A helical minibinder against a DUF86 domain-containing protein

The starting design is a 64-residue minibinder that lays its first two helices against a largely helical surface of its target, a DUF86 domain-containing protein from Methanomicrobiales. All structures and binding outcomes here are computed predictions, with no measurement behind them.

Target sequence: MDRDLSLLKDIQIMCSDAISFLGNRSREDLMKDRQLQYALIRCLEVIGEAAKLVSSDTKDRYPEIPWSEYAKTRDFLIHSYAKIDTDIIWQSVKNDLPELLRILNNPAR

Starting binder: MREEEADELADKLLELVEEYSEGKSDETRGEFITIAWKVFKLFVREGKSSEEVLDEFIERIKNR

Predicted starting complex, target first:
Amino acid sequence: MDRDLSLLKDIQIMCSDAISFLGNRSREDLMKDRQLQYALIRCLEVIGEAAKLVSSDTKDRYPEIPWSEYAKTRDFLIHSYAKIDTDIIWQSVKNDLPELLRILNNPAR
Amino acid sequence: MREEEADELADKLLELVEEYSEGKSDETRGEFITIAWKVFKLFVREGKSSEEVLDEFIERIKNR
Repeated sequence: MDRDLSLLKDIQIMCSDAISFLGNRSREDLMKDRQLQYALIRCLEVIGEAAKLVSSDTKDRYPEIPWSEYAKTRDFLIHSYAKIDTDIIWQSVKNDLPELLRILNNPAR
Repeated sequence: MREEEADELADKLLELVEEYSEGKSDETRGEFITIAWKVFKLFVREGKSSEEVLDEFIERIKNR
């Protein structure tokens, strides 16, 4: 139980950080900024690792969250060994993480 | 079980990326990885079967 709370908090913090780091930058700004790409990848890695470790009881409390997707996104990112996949980063941070954060902040349903 | 199926599907998609990107540019490999990630979301979010997702992946990369 206490570990799950810590893991969920880690996810919340990383979502908030990723959203803030990206800010109002365009997709083109992200493609040009390798330091930003690395920072966002780290956020996604922590989110993915936490998603793997959260208990099934806690996952049942958040059925809207696609836990397996977040857990595996790191694997797809790492498999791009020689080239960072900015499309995955962009779609994750821009489209997915705000909803993940919203769900964690409002656990009803 | 679904989580185990998700792990197996992700591994298989990445295997197919290796297979179909052999001899191609890093850019093409990256495109295949992005497609693999997008179709993996169909399994997780929309409840598609692993077979449906693998078929969709192959369809998408053949048309490239």

The binder's Ala10, Leu14, Ile33, Ala36, Trp37 and Phe40 surround the target's Phe76. Salt bridges lie to one side, from binder Glu3 to target Lys59, from binder Asp7 to target Lys72, and from binder Lys41 and Arg45 to target Glu69 and Asp96. Each step applies one or two swaps to the parent, meaning the best design so far.

The first step is A36E, and this variant is predicted to engage the target less strongly than the parent. Binder Ala36, on helix 2, rests against target Phe76, whereas the glutamate variant has no reliable modelled position on the target. A larger, charged group is probably hard to accommodate beside the aromatic ring. Alanine stays.

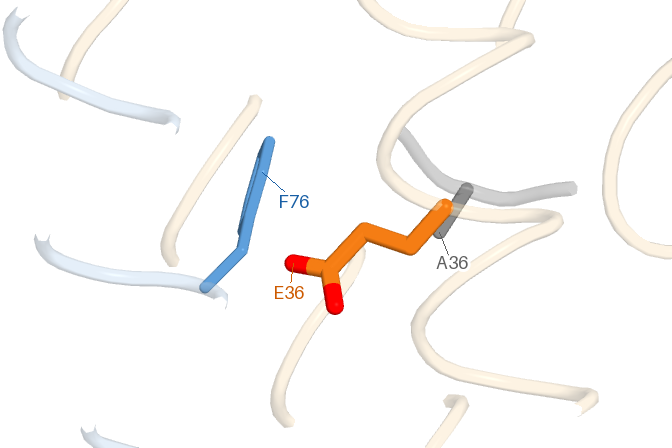
A36E beside target Phe76, with the old side chain in gray, the new one in orange and target residues in blue. These views use one predicted model apiece and draw its polar contacts as dashes; the text counts only contacts that most of the models share.

In the variant combining W37V and R45M, the predicted bond with the target is far weaker. Binder Trp37 lies against target Thr73, Phe76, Ile88 and Gln91 and hydrogen-bonds to Thr73, while binder Arg45 pairs with target Glu69 and Asp96. Valine offers much less surface, methionine has no charge, and the complex can no longer be modelled with confidence. The loss cannot be divided between the swaps, and both are dropped.

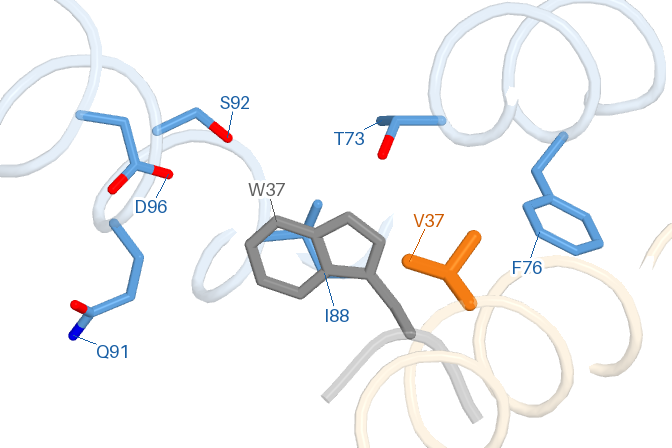
W37V with target Thr73, Phe76, Ile88 and Gln91.

Were the binder to take on T34R, the expected result would be little change in binding. Its Thr34 hydrogen-bonds to target Asp85, and arginine forms salt bridges with both Asp85 and Asp87. However, binder Trp37 loses its hold on target Thr73, and binder Arg45 sits less closely against target Glu69. Gains and losses may cancel, and threonine stays.

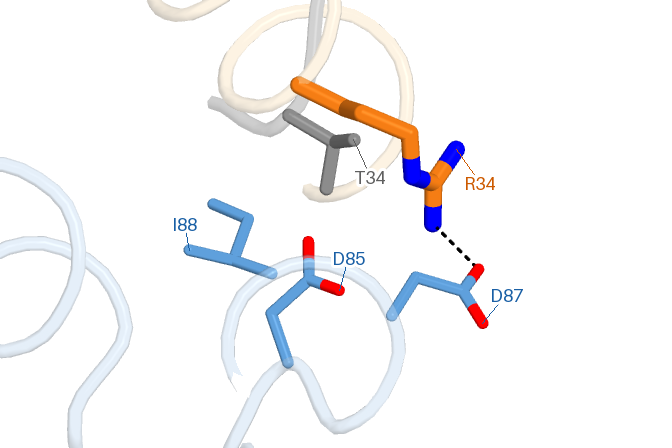
T34R with target Asp85, Asp87 and Ile88.

The E18L variant is predicted to engage the target about as strongly as the parent. Binder Glu18, on helix 1, touches and hydrogen-bonds to target His79, while leucine makes no lasting contact. The glutamate's bond therefore seems to add little, perhaps because water competes for it. The parent is unchanged.

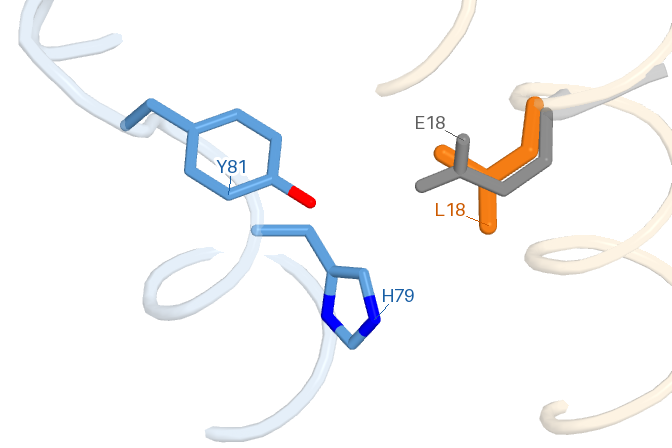
E18L near target His79 and Tyr81.

With G30V and I33T together, the predicted bond is stronger. On the binder's helix 2, Gly30 only grazes target Asp85, but valine reaches both Lys83 and Asp85. Thr33 keeps the isoleucine's contacts with target Phe76 and His79, and turns a simple contact with Ser80 into a hydrogen bond. Elsewhere, binder Asp11 gains a salt bridge to target Lys72, and binder Trp37 fits less closely against target Thr73. Added surface and a well-placed hydroxyl could both help, though neither swap is tested alone. This variant becomes the parent.

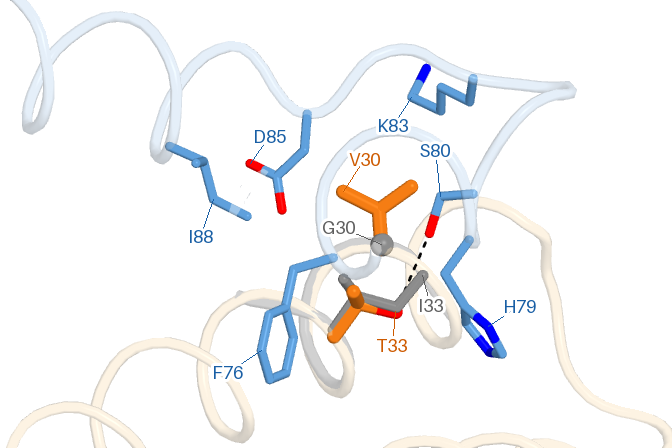
G30V and I33T with target Phe76, His79, Ser80, Lys83 and Asp85.

Introducing T34P is expected to bring a loss of binding. Proline touches target Asp85, Asp87 and Ile88 but gives up the threonine's hydrogen bond. Binder Leu13 reaches target Phe76, while the binder's Val30, Thr33 and Asp11 each lose a contact. Proline lacks a backbone NH and may distort helix 2, a problem arginine would not pose here. The swap is discarded.

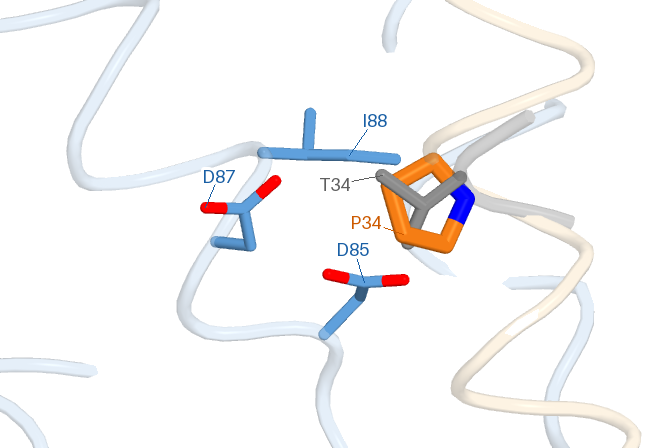
T34P with target Asp85, Asp87 and Ile88.

The E3D variant is modelled as engaging the target about as well as the parent. The shorter acid on helix 1 keeps the salt bridge to target Lys59 and adds a hydrogen bond to Ser68. Either chain length appears to serve, and the binder keeps Glu3.

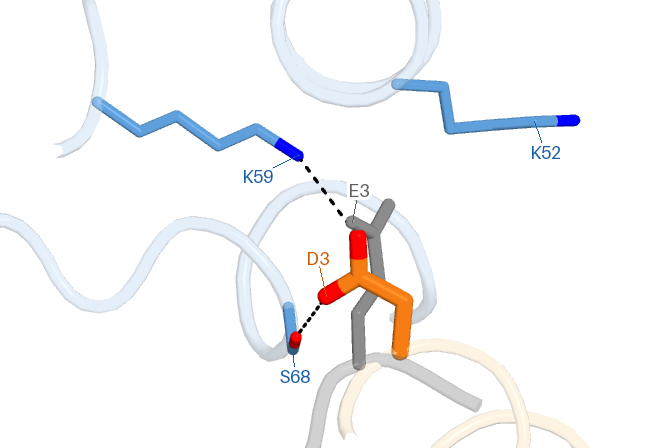
E3D with target Lys52, Lys59 and Ser68.

In the A6M variant, the computed bond is weaker. Binder Ala6 scarcely reaches target Ser68. Methionine settles against that serine, but binder Val44 loses its own contact with it, suggesting that the longer chain intrudes on an existing fit. Alanine remains.

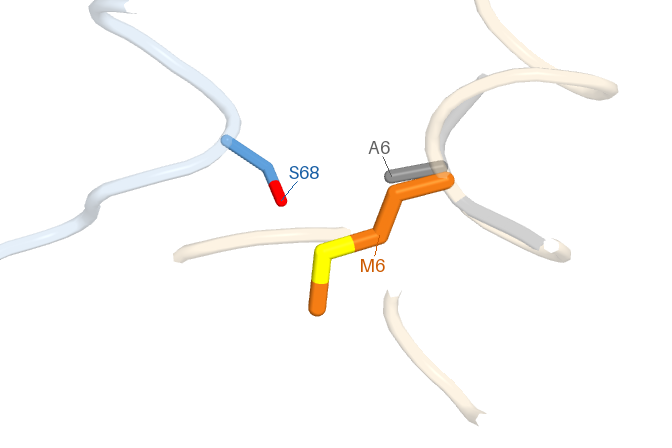
A6M beside target Ser68.

Were the binder to adopt K38E, the predicted result would be an improvement in binding. Its Lys38, on helix 2, only brushes target Gln91, whereas glutamate hydrogen-bonds to it. A carboxylate is a good acceptor for a glutamine amide, which may account for the gain. Glu38 joins the parent.

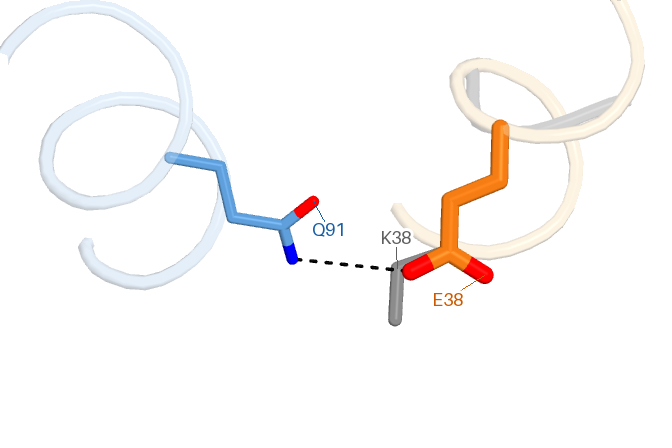
K38E beside target Gln91.

The A10S variant is predicted to hold the target about as strongly as the parent. Serine at this helix 1 position touches target Lys72 and Phe76 just as alanine does. The small hydroxyl seems to fit without finding a partner, and the binder retains Ala10.

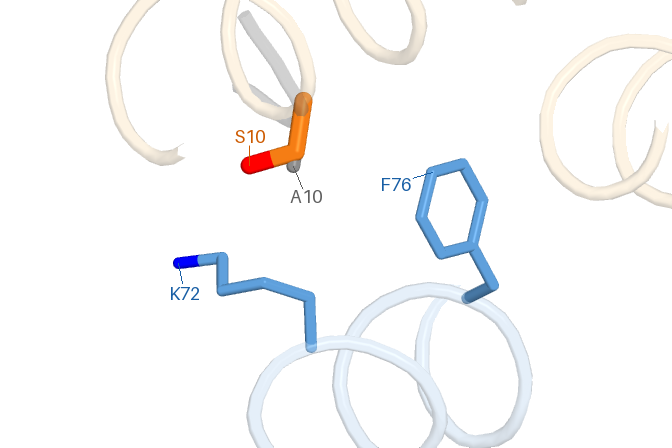
A10S with target Lys72 and Phe76.

With A6Q, the modelled bond is weaker than in the parent. Glutamine lies against target Ser68 and hydrogen-bonds to it, yet binder Val44 again loses that serine. A polar and a nonpolar replacement share this effect, so size is the likelier cause. The swap is set aside.

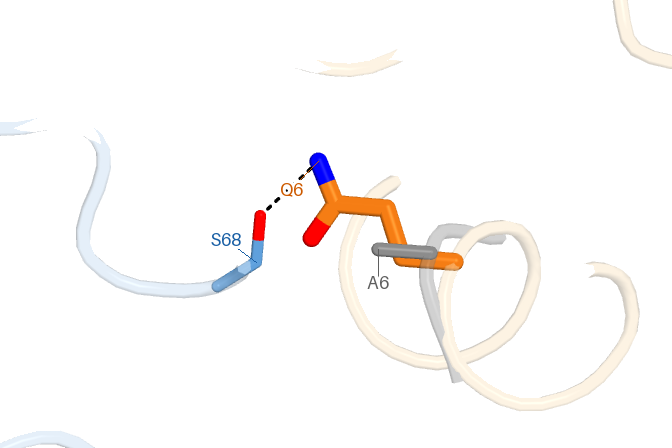
A6Q beside target Ser68.

Taking on D7W would lower predicted binding. In this parent, binder Asp7 makes only marginal contact with target Lys72, while tryptophan lies against both Lys52 and Lys72. The added contacts do not explain the loss, though removing a negative charge near two lysines may contribute. Aspartate stays.

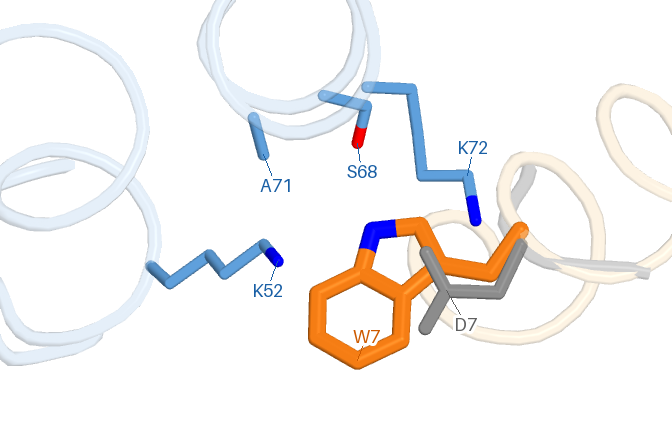
D7W with target Lys52, Ser68, Ala71 and Lys72.

The E3I variant is expected to engage the target less strongly. Isoleucine gives up the salt bridge to target Lys59 and merely skims Ser68. Since aspartate is tolerated at this binder position, the negative charge appears to be what counts. The parent keeps its glutamate.

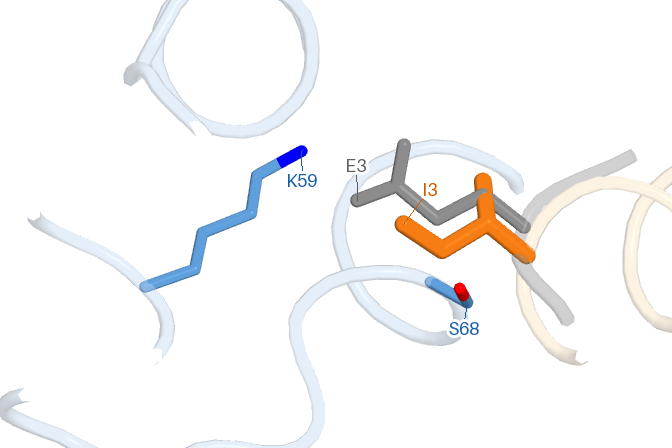
E3I with target Lys59 and Ser68.

In the E18D variant, the predicted bond is stronger than in the parent. Aspartate keeps the hydrogen bond to target His79 with less side-chain contact, and a backbone hydrogen bond appears between binder Leu14 and that histidine. Leucine at position 18 made little difference, so the gain probably reflects how the shorter acid lets helix 1 settle, more than the mere presence of a bonding group. Asp18 is carried forward.

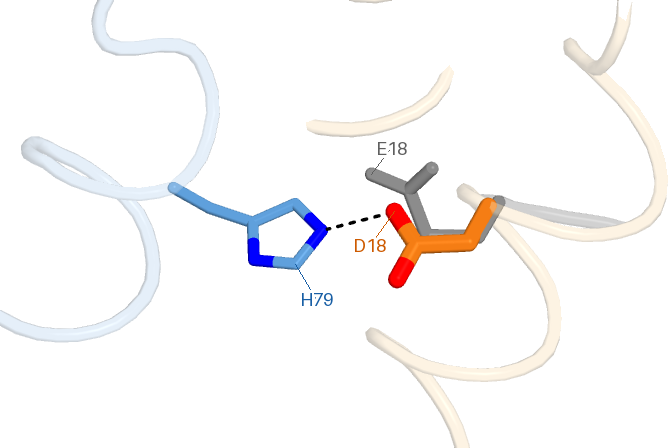
E18D beside target His79.

Were the binder to take on R29Q, predicted binding would hardly change. Its Arg29, on helix 2, by now only grazes target His79 and Ser80. Glutamine rests on Ser80 and hydrogen-bonds to it, but the backbone bond between binder Leu14 and target His79 disappears. One bond seems to be traded for another, and arginine stays.

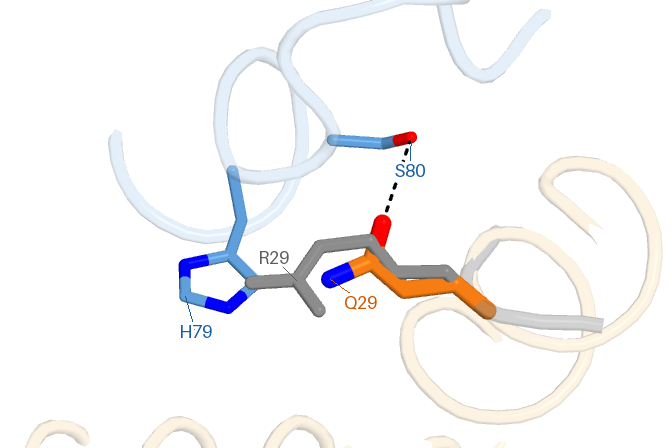
R29Q with target His79 and Ser80.

The D55A variant is computed to engage the target about as strongly as the parent. Position 55 is on the binder's third helix, where neither side chain makes a lasting contact with the target. The swap is not retained.

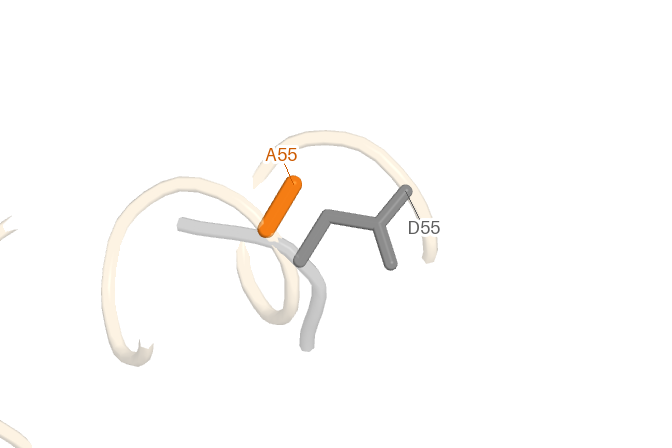
D55A, with no target residue close enough to be drawn.

In the R45Y variant, the predicted bond is far weaker. Tyrosine keeps the contact with target Pro66 and both touches and hydrogen-bonds to Glu69, but the salt bridges to Glu69 and Asp96 are gone. Binder Trp37 also loses close contact with target Thr73, as does binder Val44 with target Ser68. A neutral ring seems a poor substitute for a cation between two acids, which also fits the earlier double swap containing R45M. Arginine stays.

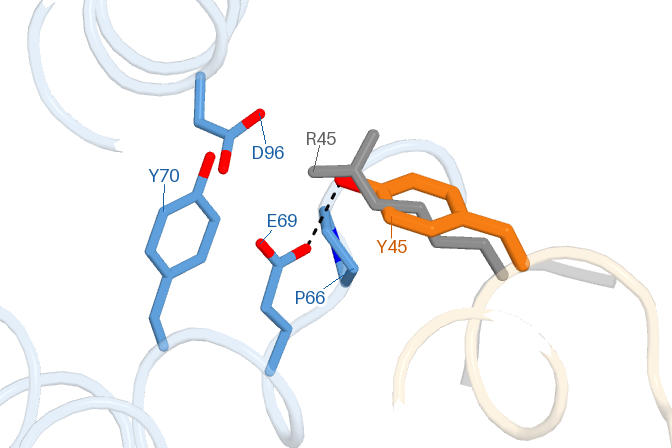
R45Y with target Pro66, Glu69, Tyr70 and Asp96.

The best design overall carries E18D, G30V, I33T and K38E, and is predicted to bind far better than the start. Its interface is modelled with confidence, although the hydrogen bond from binder Glu38 to target Gln91 no longer shows, and binder Asp11 sits near the like charge of target Asp75.

Final binder: MREEEADELADKLLELVDEYSEGKSDETRVEFTTIAWEVFKLFVREGKSSEEVLDEFIERIKNR

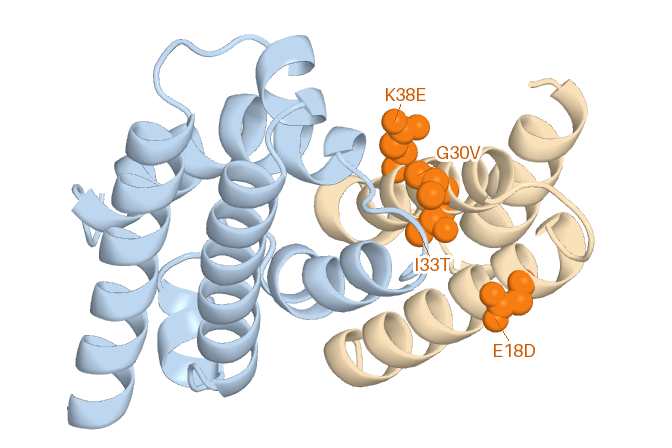
The whole final complex, with the target in pale blue, the binder in pale orange and the side chains that differ from the start as orange spheres.

Against this target, the predictions favor a close, mostly nonpolar enclosure of its Phe76, built from the binder's Leu13, Leu14, Trp37 and Phe40, with small residues at 10 and 36. Beside this core they favor complementary charges: a cation at binder position 45, alongside Lys41, for target Glu69 and Asp96, and acids at binder positions 3 and 7 for target Lys59 and Lys72. Around the target's His79 to Asp85, the preferred binder side chains are compact, namely Asp18, Thr34 and the pairing of Val30 with Thr33. Near target Gln91, glutamate is favored over lysine at binder position 38.

The changes to avoid in the binder are a long side chain at 6, glutamate at 36, proline at 34, and hydrophobic replacements for the acids at 3 and 7 or for Arg45. Trp37 is best kept for its broad contact, though it is never changed alone. An added contact often brings no predicted benefit, particularly when it displaces an existing one or removes a well-matched charge.